# Refining a minibinder against an HxlR-type helix-turn-helix protein

The target was a bacterial HTH hxlR-type domain-containing protein.

Target sequence: MTKQRHPEYTCSMEAALSVISGKWKVKILNQLMDGPKRYSEIRRNIEGMTEKMLSQQLRELEEDKIVARKIYPEVPPRVEYSFTPLGKELATIFYALEKWGAHFLTVNSDTIKVADESCYTFREAVVEIESL

Starting binder sequence: PSLYEELEEIEDNLIDEMLIIFDKAFEEAESEEDAAEIEEEKDLMLDLFDEFYEFIEEVGEIEAQ

Predicted complex (target, then binder):
Amino acid sequence: MTKQRHPEYTCSMEAALSVISGKWKVKILNQLMDGPKRYSEIRRNIEGMTEKMLSQQLRELEEDKIVARKIYPEVPPRVEYSFTPLGKELATIFYALEKWGAHFLTVNSDTIKVADESCYTFREAVVEIESL
Amino acid sequence: PSLYEELEEIEDNLIDEMLIIFDKAFEEAESEEDAAEIEEEKDLMLDLFDEFYEFIEEVGEIEAQ
């Protein structure tokens, strides 16, 4: 039923770049760094995000096995999203990208301005992942 | 709890229920046409939740005055 979102990739690098492209997934994953979150909690902490965008992005992350959804059968039921092991590996990649980005901006500080020097907390999650 | 905090909890619970209902509807869909209708209904619900979110934020601003 669901349309195929992934083409036949030429190589693993192509697949990785395809999965991490766009600005919304990194923001969503950043919200999960300190533990599981409900949908509305994620939404409230991402400026400019609509319910339609978040719903679509979370579906993609779940289908790609980066994020897991857990339903707690209390009354009323509660739904939480959290990292899978694959998702934790991706968080490590985003940490490296953030570090490289910071260095890139430093090297090019004469010509590039940035409004915020750091907007993500991936560094903390990488430390937790590595110490496990 | 403040009215704002109560509305946030209501929003949390309603969204979680909506997610469960639509997941079940998608699992039971028998055709691409059925799934497309379910997706359209979900999009309409998400638009309503965007309006509810804005209302809740307005309540929070009033209470902060």

All structures and binding outcomes here were computed, and none was tested by experiment.

## 1. E11D

The change E11D, in the binder's first helix, left predicted binding unchanged. Glu11 had formed a salt bridge with the target's Arg44 while lying near the like charge of its Glu51. Aspartate, one carbon shorter, lost the bridge and stayed close to Glu51, so that bridge appeared dispensable here. The starting design remained the template, the best design so far and the basis for the next variant.

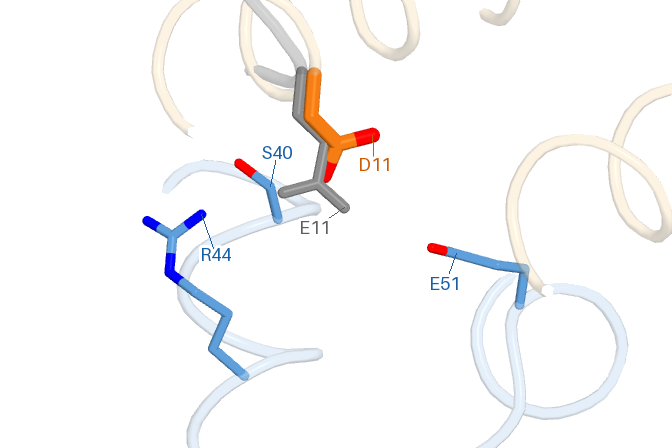
E11D beside target Ser40, Arg44 and Glu51, with the old side chain in gray, the new one in orange and target residues in blue. These views use one predicted model apiece and draw its polar contacts as dashes; only those that persist from model to model count as bonds in the text.

## 2. I15M

I15M, also in the first helix, was expected to enhance affinity greatly. Both isoleucine and methionine rested against the target's Tyr39. Elsewhere, binder Glu11 settled against target Ser40, while binder Asp12 and Lys42 lost hydrogen bonds to target Ser40 and Ser55, respectively. These shifts did not clearly explain so large a gain, though a flexible, unbranched side chain may have fitted the aromatic ring better. This variant became the template.

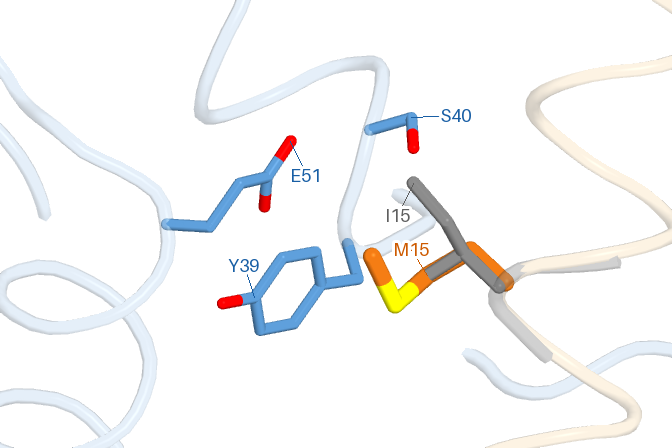
I15M with target Tyr39, Ser40 and Glu51.

## 3. M15I and K42F

Pairing M15I with K42F, in the second helix, came out behind in the prediction. Ile15 still touched target Tyr39, and Phe42 lay against target Ser55, which lysine had only grazed. Given the previous variant, giving up methionine was the likely cost, although the effect of phenylalanine was not tested on the Met15 template. Neither change was kept.

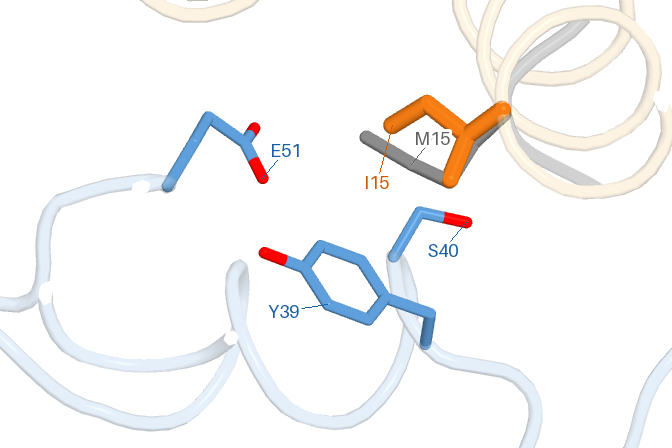
M15I near target Tyr39, Ser40 and Glu51.

## 4. D43Q

D43Q, in the second helix, was predicted to be neutral. Asp43 had leaned on the target's Lys52, and glutamine did the same. A negative charge seemed unnecessary at this position, perhaps because binder Asp47 already supplied a salt bridge to that lysine. The template kept Asp43.

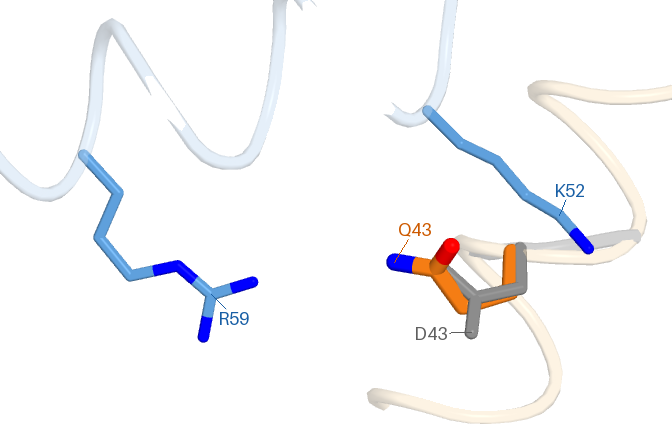
D43Q alongside target Lys52 and Arg59.

## 5. Y53W

Predicted binding was sharply reduced by Y53W in the second helix. Tyr53 had lain against the target's Arg43 and Arg44, and tryptophan still met both, while binder Glu11 traded its packing against target Ser40 for a hydrogen bond. Aromatic rings often pair well with arginine, and the contacts gave no clear reason for the loss. The larger ring may have fitted this spot poorly. Tyrosine stayed.

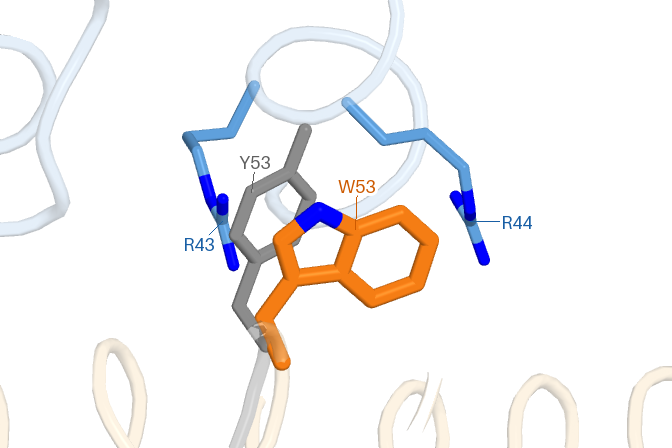
Y53W with target Arg43 and Arg44.

## 6. E11S

E11S was predicted to be highly deleterious. Glu11 had touched target Ser40 and paired with target Arg44, whereas serine made no lasting contact. Among other rearrangements, binder Tyr53 lost its hold on target Arg43 and Arg44. Since aspartate had earlier given up the salt bridge without penalty, the likelier causes were the missing negative charge or the wider disturbance around these arginines. The change was dropped.

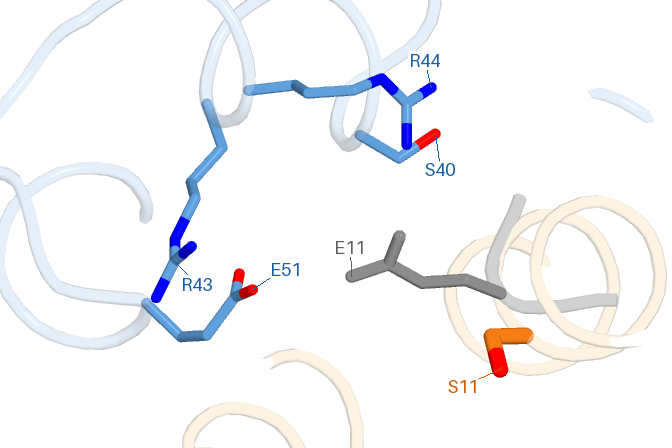
E11S among target Ser40, Arg43, Arg44 and Glu51.

## 7. D43Y

With D43Y, predicted binding was essentially unchanged. Tyrosine took over aspartate's contact with the target's Lys52, and farther away binder Asp12 came near the like charge of target Glu41. Position 43 had now accepted an acid, an amide and an aromatic ring, suggesting that this contact made few chemical demands. The template stayed as it was.

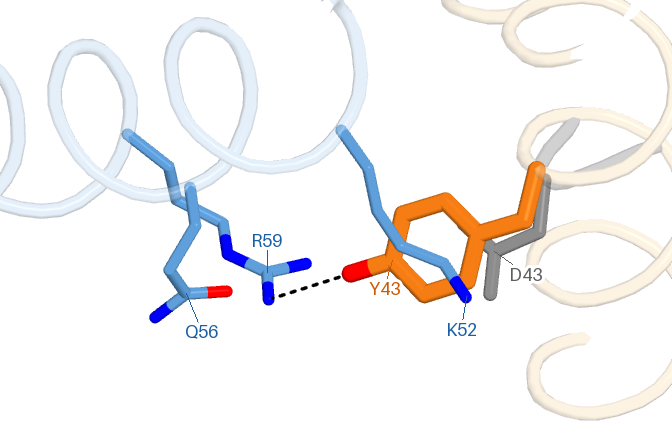
D43Y near target Lys52, Gln56 and Arg59.

## 8. L19T and L46F

Together, L19T in the first helix and L46F in the second were expected to reduce affinity. Leu19 had pressed against target Tyr39, but the smaller, more polar threonine only brushed target Arg69 and Tyr81. Phe46 kept leucine's contacts with target Glu51 and Lys52 and also reached Ser55. Less hydrophobic cover for Tyr39 was a plausible cause, but neither change was tested alone. Both were discarded.

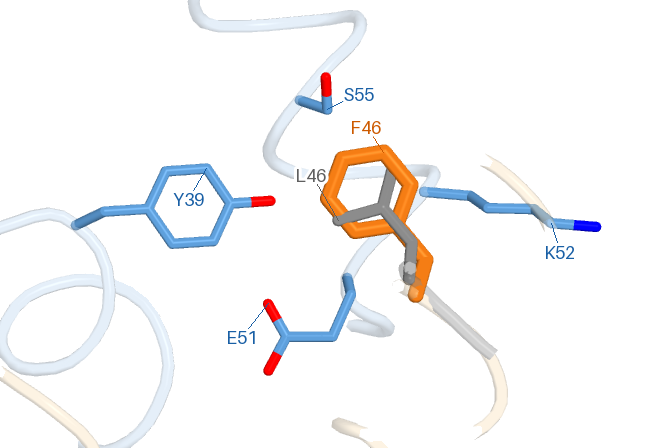
L46F with target Tyr39, Glu51, Lys52 and Ser55.

## 9. D47G

The second-helix change D47G was predicted to be tolerated, with no net gain. Glycine removed the salt bridge to the target's Lys52, and binder Leu46 also lost touch with that lysine. However, binder Asp43, one helical turn away, formed a bridge to Lys52 instead, which may have made up the difference. Asp47 was retained.

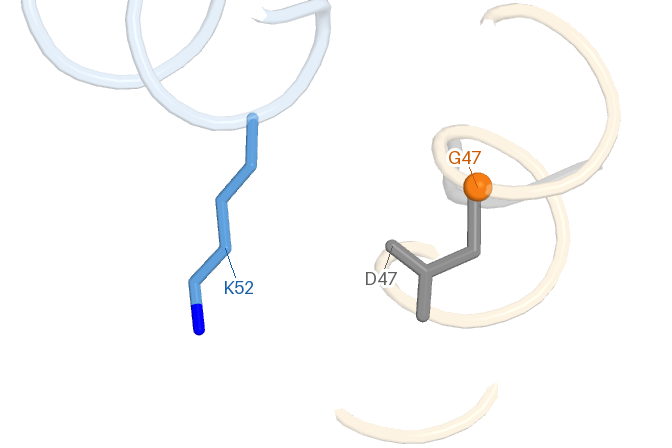
D47G beside target Lys52.

## 10. D12W and M15N

The variant carrying D12W and M15N came out far behind in the prediction. In the template's first helix, Asp12 had made a backbone hydrogen bond with target Arg38 and a salt bridge with target Arg44, while Met15 covered target Tyr39. The variant could not be placed reliably on the target, so its contacts were unknown. Either the bulky replacement for an acid or the polar replacement for methionine could have been responsible. Neither was carried forward.

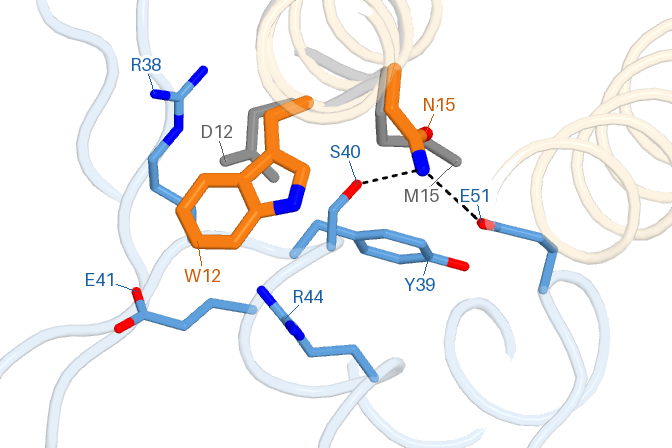
D12W and M15N with target Arg38, Tyr39, Ser40, Glu41, Arg44 and Glu51.

## 11. F49M

F49M, in the second helix, was predicted to be damaging. Phenylalanine and methionine both sat against the target's Glu51, so no lost partner accounted for the result. A broad, rigid ring may have covered the carbon portion of the glutamate side chain better than a flexible chain could. The template kept Phe49.

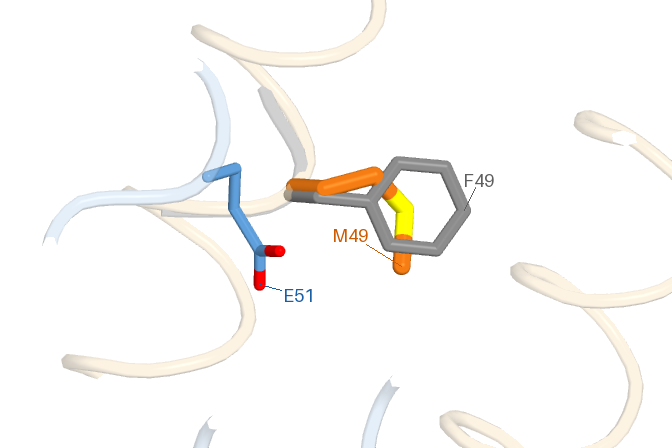
F49M next to target Glu51.

## 12. E8W and D43Q

Combining E8W in the first helix with D43Q reduced predicted binding. Trp8 still lay against target Arg44 but could not replace glutamate's salt bridge, and binder Glu11 lost its own bridge to the same arginine. Gln43 maintained the contact with target Lys52. Because D43Q alone had been neutral on this template, E8W was the probable cause, perhaps through weaker charge pairing around Arg44. The pair was set aside.

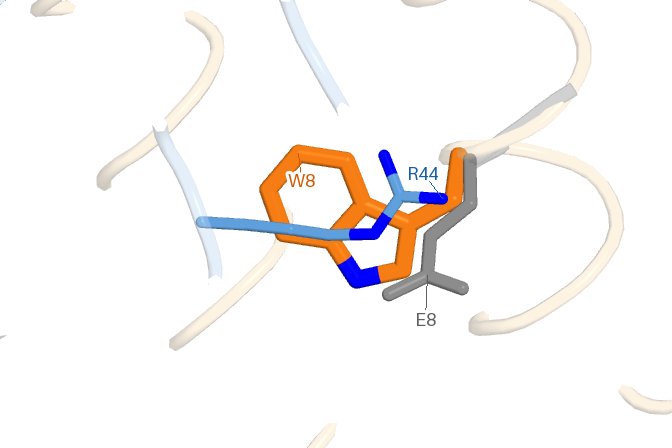
E8W beside target Arg44.

## 13. E41L

E41L, in the binder's second helix, was predicted to be beneficial. Neither glutamate nor leucine made a persistent contact with the target, so the interface offered no explanation. Leucine favors helices, and it may have steadied the fold or eased repulsion within this very acidic binder. The variant became the new template, carrying Met15 and Leu41.

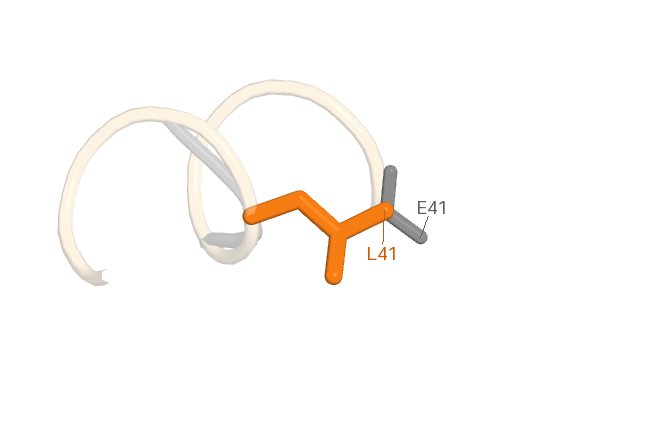
E41L on the binder, with no target residue close enough to be drawn.

## 14. N13P

N13P was expected to reduce affinity severely. Asn13 had hydrogen-bonded to the target's Arg38 and touched its Pro76, and proline kept only the latter contact. Proline also lacks the backbone amide hydrogen that a helix relies on, so it may have distorted the first helix in the middle of its binding surface. New contacts from binder Asp12 to target Ser40 and binder Glu17 to target Pro76 evidently did not compensate. Asn13 stayed.

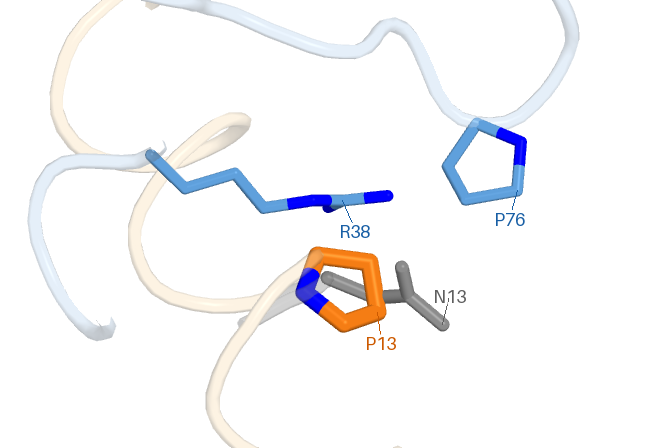
N13P with target Arg38 and Pro76.

## 15. K42Y and D43Q

Predicted binding was improved by K42Y together with D43Q. Where Lys42 had scarcely reached target Ser55, tyrosine hydrogen-bonded to it and rested against both Ser55 and target Arg59. Binder Leu46 also gained contact with Ser55, while Gln43 stayed against target Lys52. D43Q had been neutral on an earlier template, which pointed to tyrosine's ring and hydroxyl, although K42Y was never tested alone. Both changes entered the template.

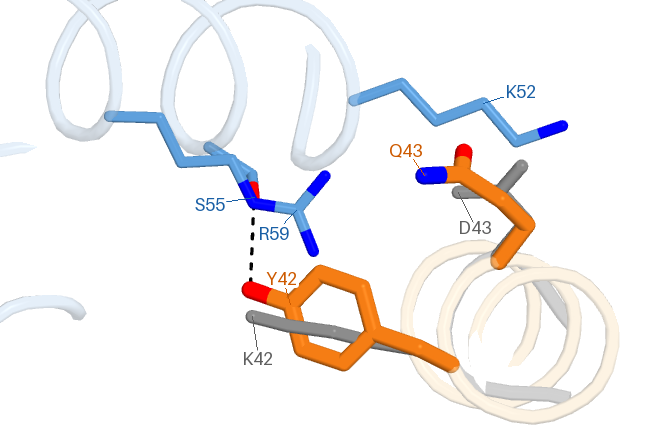
K42Y and D43Q near target Lys52, Ser55 and Arg59.

## 16. K24I

K24I, in the first helix, came out level with the template in the prediction. Neither lysine nor isoleucine engaged the target in a sustained way, consistent with a position outside the binding surface. Set beside E41L, this suggested that replacing a charge with a hydrophobic group away from the interface was no general route to improvement. Lys24 was retained.

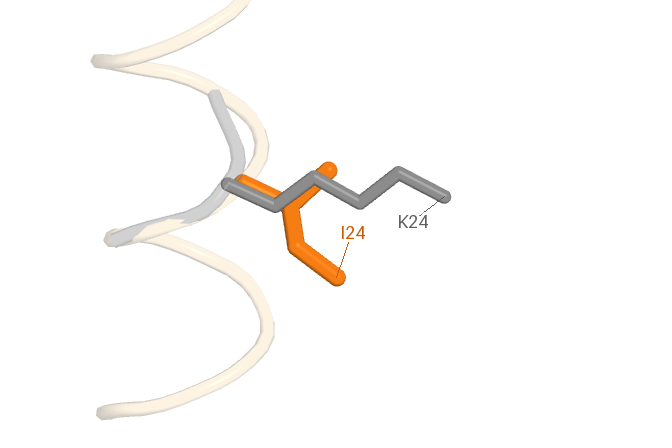
K24I on the binder, with no target residue near enough to appear.

## 17. D23R

The charge reversal D23R, in the first helix, was predicted to be deleterious. Asp23 had formed a salt bridge with target Arg69. Arginine found a new partner in target Glu62 but also placed its positive charge against Arg69. Binder Leu19 gained a backbone hydrogen bond with Arg69, while binder Tyr42 lost contact with target Arg59. The repulsion and lost contacts probably outweighed the additions, and the change was not kept.

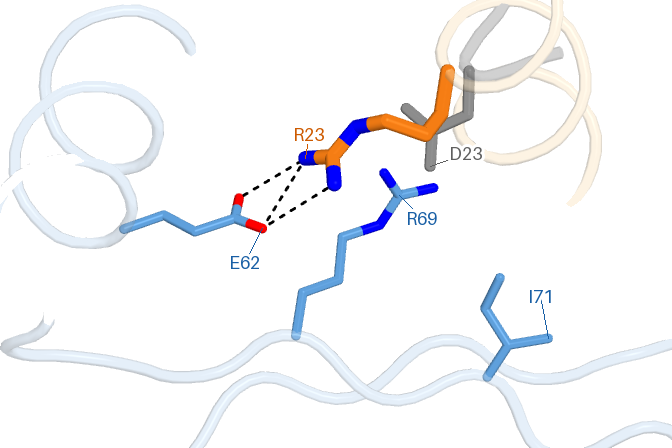
D23R with target Glu62, Arg69 and Ile71.

## The final design

The best design was variant 15, which carried I15M, E41L, K42Y and D43Q. Its predicted binding was greatly improved over the starting design, and its interface was modelled with confidence.

Final binder sequence: PSLYEELEEIEDNLMDEMLIIFDKAFEEAESEEDAAEIEELYQLMLDLFDEFYEFIEEVGEIEAQ

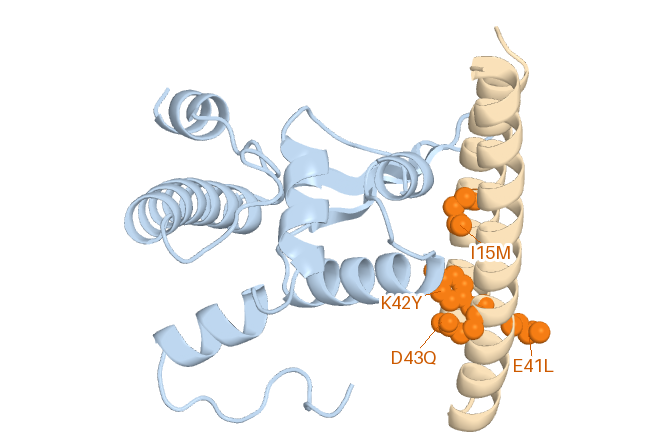
The whole final complex, with the target in pale blue, the binder in pale orange and the side chains that differ from the start as orange spheres.

## What this target wants from a binder

The predictions favored acidic side chains facing the target's many basic ones. In the final model, binder Glu8, Glu11 and Asp12 surrounded target Arg44, while binder Asp16, Asp23, Glu39, Asp47 and Asp50 paired with target Arg38, Arg69, Arg59, Lys52 and Arg43, respectively. Not every bridge was essential: position 11 tolerated aspartate, and position 47 tolerated glycine while Asp43 was there to take over.

Between those charges, the predictions favored hydrophobic cover for target Tyr39, supplied by binder Met15 and Leu19, with methionine strongly preferred to isoleucine at 15. Binder Ile20 met target Ile71, Pro77 and Val79, though it was never varied. On the second helix, the preferred aromatic side chains were Phe49 against target Glu51, Tyr53 against target Arg43 and Arg44, and Tyr42, introduced with Gln43, against target Ser55 and Arg59. Binder position 43 was permissive, and leucine was favored at 41 despite having no stable target contact.

The predictions argued against proline at binder position 13, serine at 11, arginine at 23, methionine at 49, and tryptophan at 53 and probably at 8. They also disfavored D12W with M15N and L19T with L46F, two pairs that each put a polar residue in place of a hydrophobic partner of target Tyr39.